Swapping side chains in an antibody against a Paenibacillus DUF1871 protein

The target, a DUF1871 family protein from Paenibacillus: MNNDIVQMINEWNPIEIYPLLEDEYYSEIHKIHEKSKETNSIRELAKQIHSVFAQSFKKEFDKSIEDCQSIAEKIMNITK

The starting antibody Fv: VH: QITLKESGPTLVKPTQTLTLTCTFSGFSFTTPAIEVSWIRQPPGKALEWLASIDYDDDKYYNPSLKSRLTVTKDTSKNQVVLTMTNMDPVDTATYYCARMLKGSPAYWGQGTLVTVSS VL: DIQMTQSPSSLSTSVGDRVTITCRASQDIINKLAWYQQKPGKAPKLLIYDAIFLRSGVASRFSGSGSGTDFTFTISSLQPEDVATYFCQQAYDYPLTFGQGTKLEIK

Structure prediction before any mutation:
């Protein structure tokens, strides 16, 4: 598990779980990291981040694809 | 620190109703995705999930026991209450409450042994 | 209901040995499988969730693998403190169901 991505996603905490368990988002982080290897497009990764969280948390995830773009950019800077 | 503790009677007679209270700290139902479950374990046997309640007040019950179970919560007191009717000696078990992580009980209370005997 | 079948029911090995326990679901549960350790008189401890993710604070000698219906739990090098009963649990659908357990002992 990439610790920089874990810290970044946990700080973002898009579901607003309090207290957030360190491993709460491990599954989503894993999926997003795998998707990041498949594209160099920040926009495409933002769509994947949105899709991963929407599938996992459904109605509790209320962020837009635009909200996901800053996270996608940060992940690309770490992984590329 | 996340902690949970089960409280209630340790001896119940057949046909009586069991009421157990889970009192927890370190989290609250005021935030999304929080879920607490009741699980029991008869001596020397496998764990059995009984019921769950989430922050949104959705309730889930083991179908084999659904007619006998009620789960409720009191968000302000950080409590979850399980009621189980028509107790029988086969219901003798250690009863646990647990905070869930991704559908899996992650933080457990110490458990309380409930003996059903005449 | 989804039945969880563990193998073996008991296992006795030596300190330092690799331990493998398997769990089979009666239907596809994708990756929604957890592993627990339980010592006598204690509540279960969640070691692994979603088949492969080690809980924060759990020793790295524990690992999980598999997907679909067949799942494996591994201790890479058995330690004396690992004597316990190990359970799998599916988190795919209600009712949540547990395996019958594998009792692990040291020779």
């Amino acid at each position: 598990m990439n610790n920089d991505i874990v810290q970044m996603i946990n700080e973002w905490n898009p579901i607003e779980i309090y207290p957030l368990l360190e491993d709460e988002y491990y599954s989503e982080i894993h999926k997003i990291h795998e998707k990041s290897k498949e594209t160099n497009s920040i926009r495409e990764l933002a769509k994947q981040i949105h899709s991963v969280f929407a599938q996992s948390f459904k109605k509790e995830f209320d962020k837009s694809i635009e909200d996901c773009q800053s996270i996608a950019e940060k992940i690309m800077n770490i992984t590329k | 620190q996340i902690t949970l503790k089960e409280s209630g009677p340790t001896l119940v007679k057949p046909t009586q109703t069991l009421t157990l209270t889970c009192t927890f700290s370190g989290f609250s139902f005021t935030t999304p995705a929080i879920e607490v479950s009741w699980i029991r374990q008869p001596p020397g046997k496998a764990l059995e999930w009984l019921a769950s309640i989430d922050y949104d007040d959705d309730k889930y019950y083991n179908p084999s026991l659904k007619s006998r179970l009620t789960v409720t919560k009191d968000t302000s007191k950080n409590q979850v209450v399980l009621t189980m009717t028509n107790m029988d000696p086969v219901d003798t078990a250690t009863y646990y409450c647990a905070r869930m992580l991704k559908g899996s009980p992650a933080y457990w209370g110490q458990g309380t042994l409930v003996t059903v005997s005449s | 209901d989804i039945q969880m079948t563990q193998s073996p029911s008991s296992l006795s090995t030596s300190v330092g040995d690799r331990v493998t326990i398997t769990c089979r679901a009666s239907q596809d549960i994708i990756n929604k499988l957890a592993w627990y350790q339980q010592k006598p008189g204690k509540a279960p401890k969640l070691l692994i969730y979603d088949a492969i993710f080690l809980r924060s604070g759990v020793a790295s000698r524990f690992s999980g693998s598999g997907s679909g219906t067949d799942f494996t739990f591994t201790i890479s090098s058995l330690q004396p403190e690992d004597v316990a009963t190990y359970f799998c649990q599916q988190a795919y659908d209600y009712p949540l169901t547990f395996g019958q357990g594998t009792k692990l002992e040291i020779k």

The site covered two stretches of the target. One ran from a loop bearing I17, Y18, L21 and D23 into a helix with E24, Y26, S27, E28 and K31. The other spanned Q55 to E60. Antibody residues are marked HC for heavy chain or LC for light chain, and numbering is sequential along each chain. Nothing was measured at the bench: all structures and effects on binding were computed. Each mutant was built on the current lead, initially the starting Fv, and compared with it.

1. The first mutant swapped N to D at LC position 31, where the asparagine had no lasting contact with the target. The swap was predicted to be neutral and was not kept. The aspartate formed a salt bridge with target K31, and LC D50 settled against target S27, but these contacts brought no clear advantage.

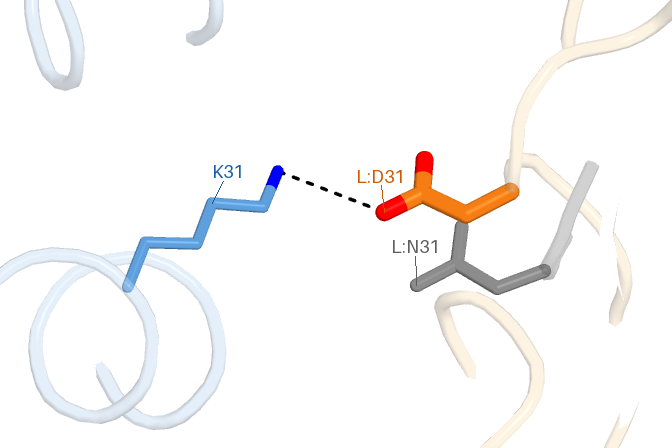
N to D at LC position 31 beside target K31, with the old side chain gray, the new one orange and the target blue. Throughout, dashed lines are the polar contacts of just the one model drawn; the text follows the consensus of the predictions, so the two can differ.

2. F to L at HC position 29 came with R to H at LC position 55. The phenylalanine had no steady target partner, while the arginine lay against target D23 in a salt bridge. The pair was predicted to be deleterious. No reliable bound structure emerged, and neither swap could be blamed alone.

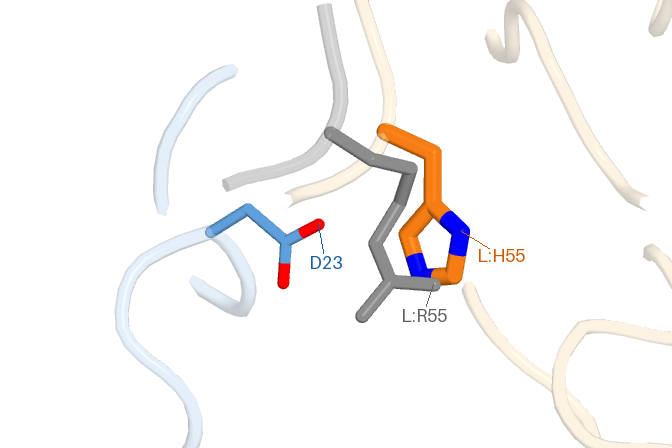
R to H at LC position 55, with target D23.

3. This mutant combined E to Y at HC position 35 with G to L at HC position 103, replacing residues that made no consistent target contact. The prediction was beneficial, and it became the current lead. Neither new side chain steadily engaged the target, but HC R99 gained a salt bridge to target E24, and LC D50 met target S27. The effect may have been indirect, through loop shape or less negative charge near an acidic site.

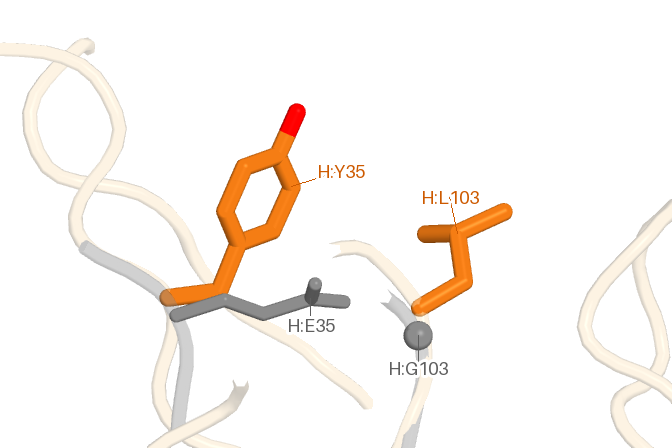
E to Y at HC position 35 and G to L at HC position 103, with no target residue near enough to draw.

4. T to W at HC position 31 was paired with D to T at LC position 50. HC T31 had rested on target Y18 and hydrogen-bonded to its backbone, while LC D50 had touched and hydrogen-bonded to target S27. Together the swaps were predicted to be deleterious. The complex could not be modelled with confidence, so disruption of those bonds remained only a possible cause.

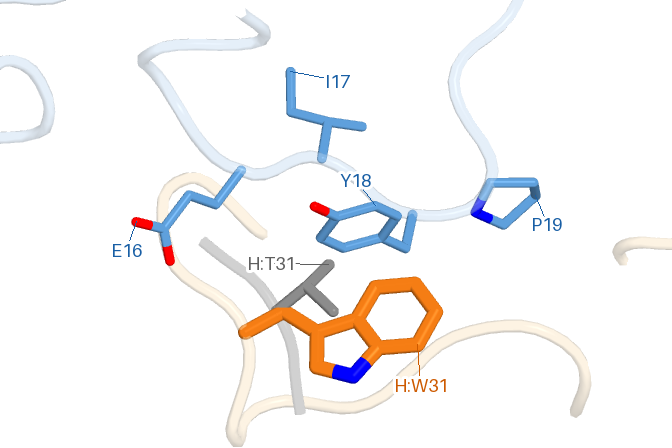
T to W at HC position 31, with target E16, I17, Y18 and P19.

5. T to V at HC position 31 changed only the threonine bonded to the backbone of target Y18. The predicted effect was strongly deleterious, and the binding geometry was uncertain. Valine has nearly the shape of threonine, with a methyl in place of the hydroxyl, which suggested that the hydrogen bond mattered.

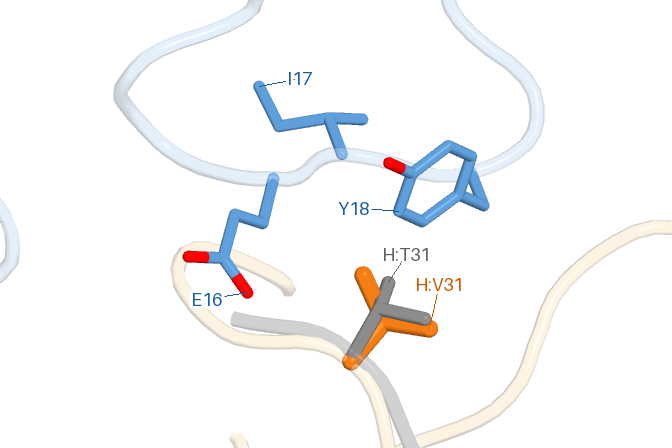
T to V at HC position 31, near target E16, I17 and Y18.

6. K to R at HC position 102 replaced a lysine that hydrogen-bonded to the backbone of target E24 and paired with the charge of target E28. It was predicted to be deleterious. Arginine kept those interactions, added a salt bridge to target E24 and reached target F57. Elsewhere, however, packing contacts with target P19, L21 and D23 were lost, and LC D50 came near the like charge of target E28. The larger side chain may have nudged the interface out of register.

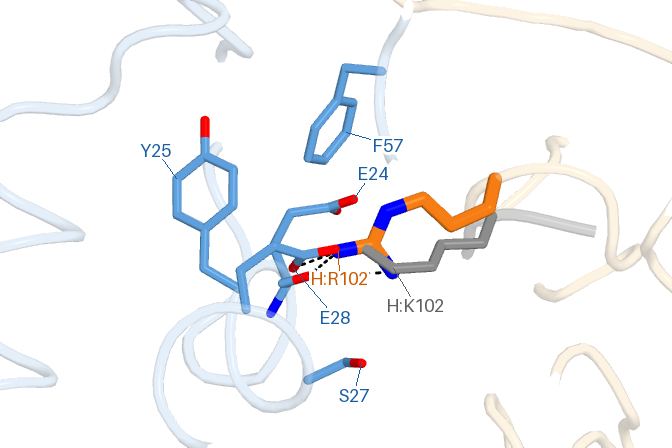
K to R at HC position 102, with target E24, E28 and F57 among its neighbors.

7. T to R at HC position 31 accompanied L to Y at LC position 54. The threonine had held the backbone of target Y18, whereas the leucine only grazed target Y26. This mutant was predicted to be deleterious and gave no dependable complex. Losing the threonine hydroxyl was again a plausible cause, though the LC swap could have contributed.

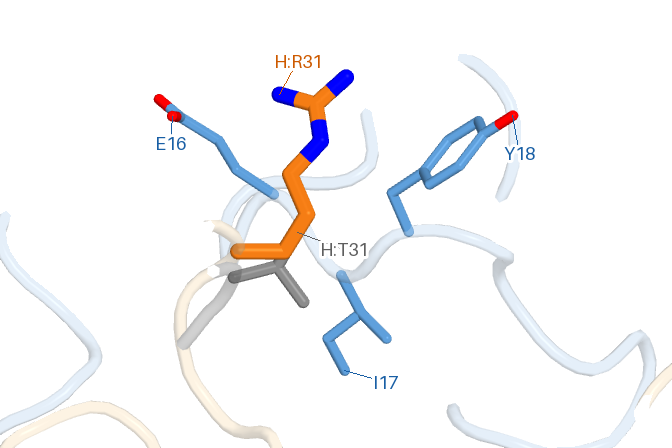
T to R at HC position 31, alongside target E16, I17 and Y18.

8. L to Y at HC position 101 altered a residue that leaned on target E24. The swap was predicted to be strongly deleterious. No convincing bound arrangement was found; perhaps the long, rigid tyrosine did not fit where leucine had.

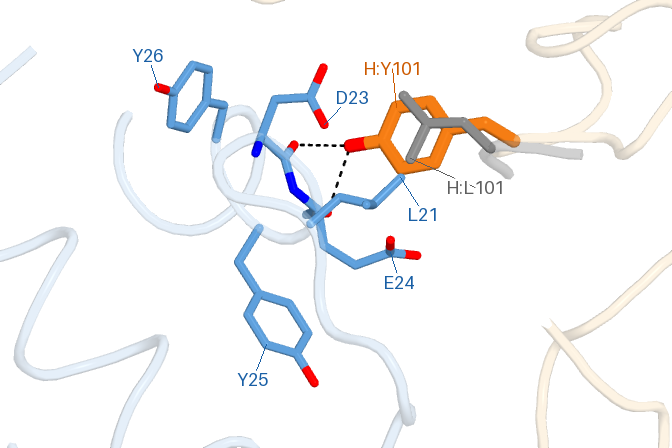
L to Y at HC position 101, with target L21 and D23 through Y26.

9. K to F at HC position 102 and R to N at LC position 55 replaced the salt-bridge partners of target E28 and D23, respectively. The prediction was strongly deleterious, with no trustworthy placement of the antibody. Removing positive charge opposite an acidic surface may have hurt, but the pairing hid each swap's share.

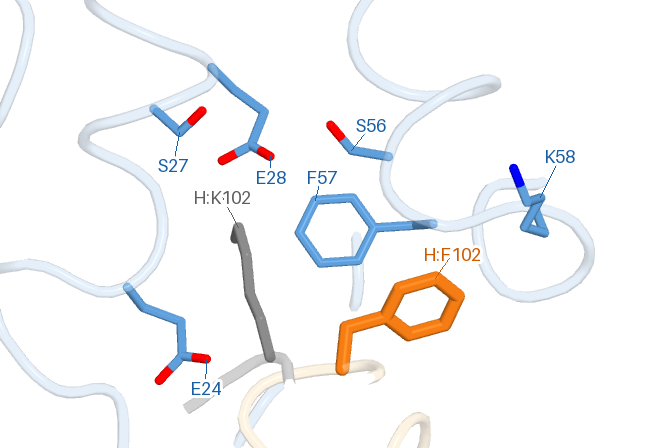
K to F at HC position 102, near target E24, E28, S56 and F57.

10. P to L at HC position 32 changed a proline that brushed target I15, E16, I17 and E60. The computed effect was deleterious, even though leucine rested against target E16. Proline restricts the backbone, so its value may have lain in shaping the loop that carried HC T31.

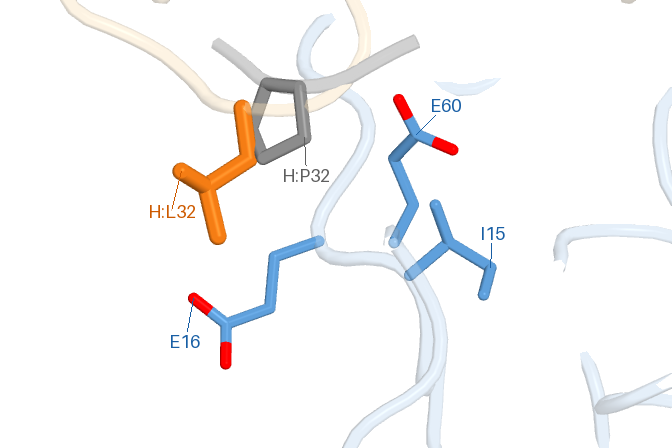
P to L at HC position 32, with target I15, E16 and E60.

11. K to N at HC position 102 exchanged the lysine that linked target E28 and the backbone of target E24. It was predicted to be strongly deleterious. The new contacts could not be established, but short, uncharged asparagine probably lacked both the reach and the charge for that job.

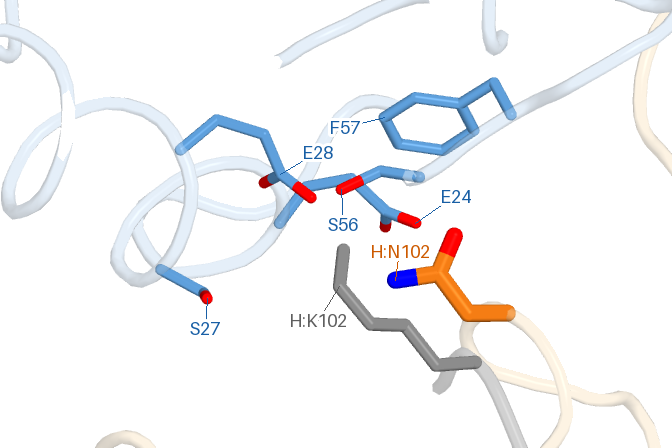
K to N at HC position 102, beside target E24, S27, E28, S56 and F57.

12. D to W at LC position 50 replaced the aspartate hydrogen-bonded to target S27. A deleterious effect was predicted, and the bound structure was unresolved. The bulky indole may have crowded the target helix while giving up a polar contact.

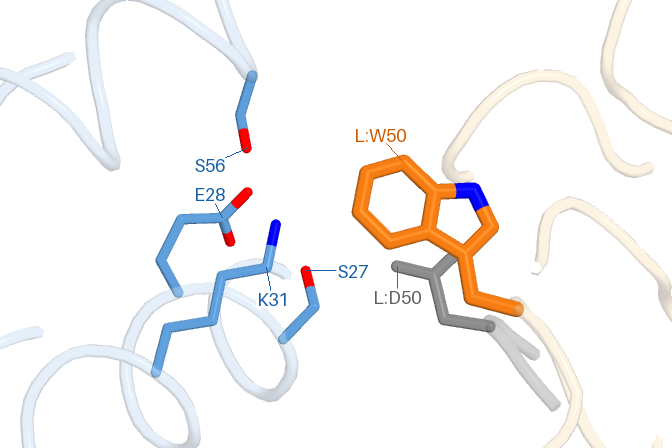
D to W at LC position 50, with target S27, E28, K31 and S56.

13. R to F at LC position 55 changed the arginine that lay against target D23 and paired with its charge. This swap was predicted to be strongly beneficial, and the mutant became the current lead. Phenylalanine still pressed on target D23, now joined by HC L101, while HC K102 reached target F57. LC Y49 moved its hydrogen bond from the backbone of target D23 to the side chain, and some HC packing on target P19 and L21 disappeared. A large hydrophobic ring may have seated its neighbors well enough to outweigh the lost salt bridge. The smaller, more polar histidine and asparagine had been tried here only alongside other swaps.

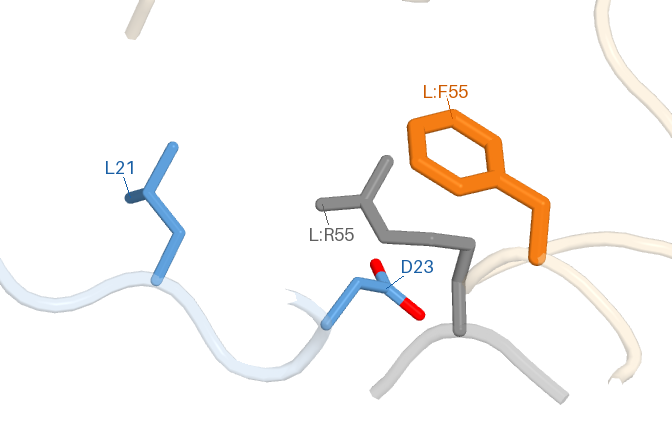
R to F at LC position 55, with target L21 and D23.

14. P to I at HC position 32 replaced the proline, which in the current lead lightly touched target I15, E16 and I17. The result was predicted to be strongly deleterious, and no reliable complex was obtained. As with leucine, the loop may have lost its shape, and isoleucine's branching next to the backbone could have been harder still to accommodate.

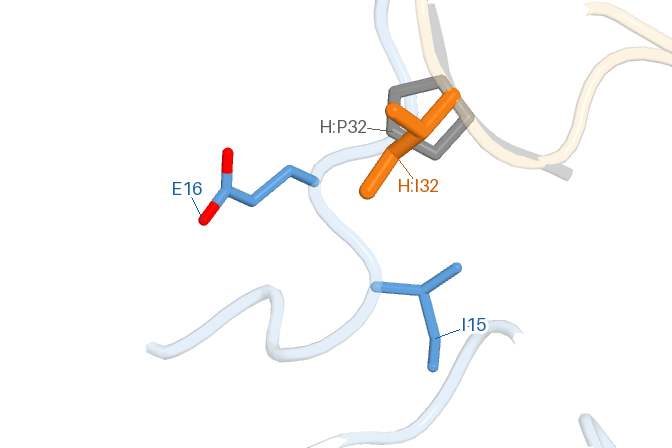
P to I at HC position 32, near target I15 and E16.

15. N to D at LC position 31, the swap from mutant 1, was made on the current lead, where the asparagine just skimmed target K31. It was predicted to be beneficial and was carried forward. The salt bridge to target K31 formed again, HC K102 met target S56, and LC K32 met target Q55. Against that, HC Y55 and HC L101 lost their packing on target E60 and E24, respectively, and HC D56 neared the like charge of target E60. The intervening swaps may have positioned the antibody to profit from the salt bridge.

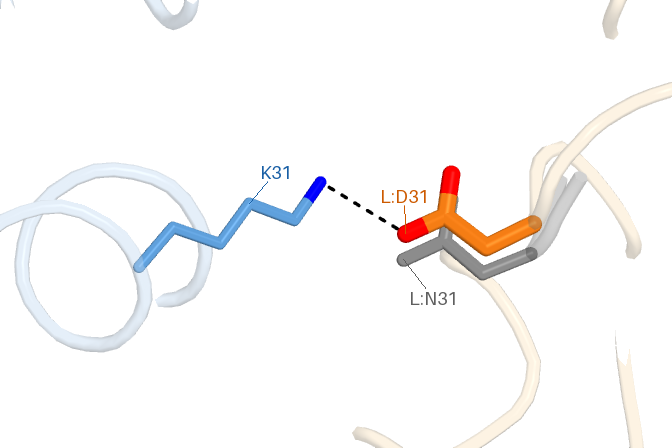
N to D at LC position 31, with target K31.

16. K to H at HC position 102 replaced a lysine that now lay along target E28, S56 and F57, salt-bridged to the glutamate. The prediction was deleterious. Histidine kept contact with target F57, which HC A33 also reached, but offered target E28 a hydrogen bond in place of the salt bridge. Being shorter and mostly uncharged, it was probably only a partial substitute.

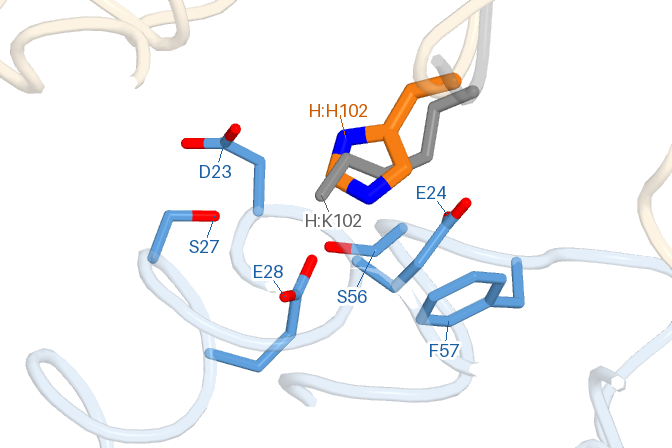
K to H at HC position 102, near target E24, E28, S56 and F57.

17. Y to Q at HC position 60 came with L to R at HC position 101. The tyrosine had glanced off target K59, and the leucine had rested on target D23. The combination was predicted to be strongly deleterious. Glutamine made no lasting contact, while arginine lay against target D23 and E24, hydrogen-bonded to their backbones and formed a salt bridge with the aspartate. HC Y55 regained target E60, but the salt bridges from HC R99 to target E24 and from HC D56 to target K59 vanished. The new arginine may have competed with HC R99, though neither swap was tested alone.

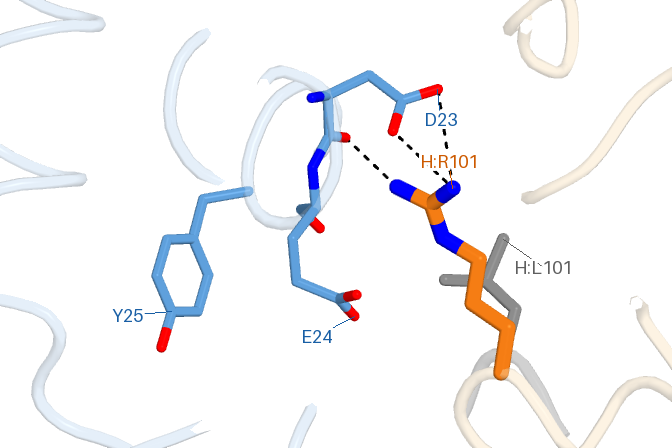
L to R at HC position 101, with target D23, E24 and Y25.

The best design overall was mutant 15: VH: QITLKESGPTLVKPTQTLTLTCTFSGFSFTTPAIYVSWIRQPPGKALEWLASIDYDDDKYYNPSLKSRLTVTKDTSKNQVVLTMTNMDPVDTATYYCARMLKLSPAYWGQGTLVTVSS VL: DIQMTQSPSSLSTSVGDRVTITCRASQDIIDKLAWYQQKPGKAPKLLIYDAIFLFSGVASRFSGSGSGTDFTFTISSLQPEDVATYFCQQAYDYPLTFGQGTKLEIK

It carried E to Y at HC position 35, G to L at HC position 103, N to D at LC position 31 and R to F at LC position 55. Together these were predicted to be strongly beneficial relative to the start, and the interface was modelled with confidence.

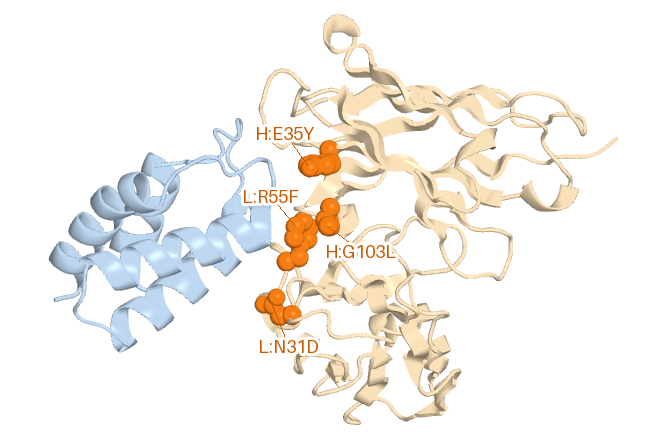
The final complex, with the target pale blue, the antibody pale orange and the side chains that differ from the start as orange spheres.

Around target D23, E24 and E28, the predictions favored a mix of charge and hydrophobic packing. Lysine at HC position 102 served target E28 better than any replacement tried, and HC R99 paired with target E24. Target D23 was best met by phenylalanine at LC position 55 and leucine at HC position 101, with hydrogen bonds from LC Y49 and LC S56. Along the helix, LC F53 covered target Y26, S27 and H30, while aspartates at LC positions 31 and 50 paired with target K31.

Near target I17 and Y18, the predictions favored a small hydroxyl-bearing threonine at HC position 31, followed by proline. Aspartates at HC positions 54, 56 and 58 surrounded target K59. HC Y35, which hydrogen-bonded to target E60 in the final complex, was favored jointly with HC L103. The swaps to avoid, by these predictions, were those that removed HC T31, P32 or K102, or put bulkier side chains at HC position 101 or LC position 50. Extra local contacts were no guarantee of better predicted binding when established ones were lost elsewhere.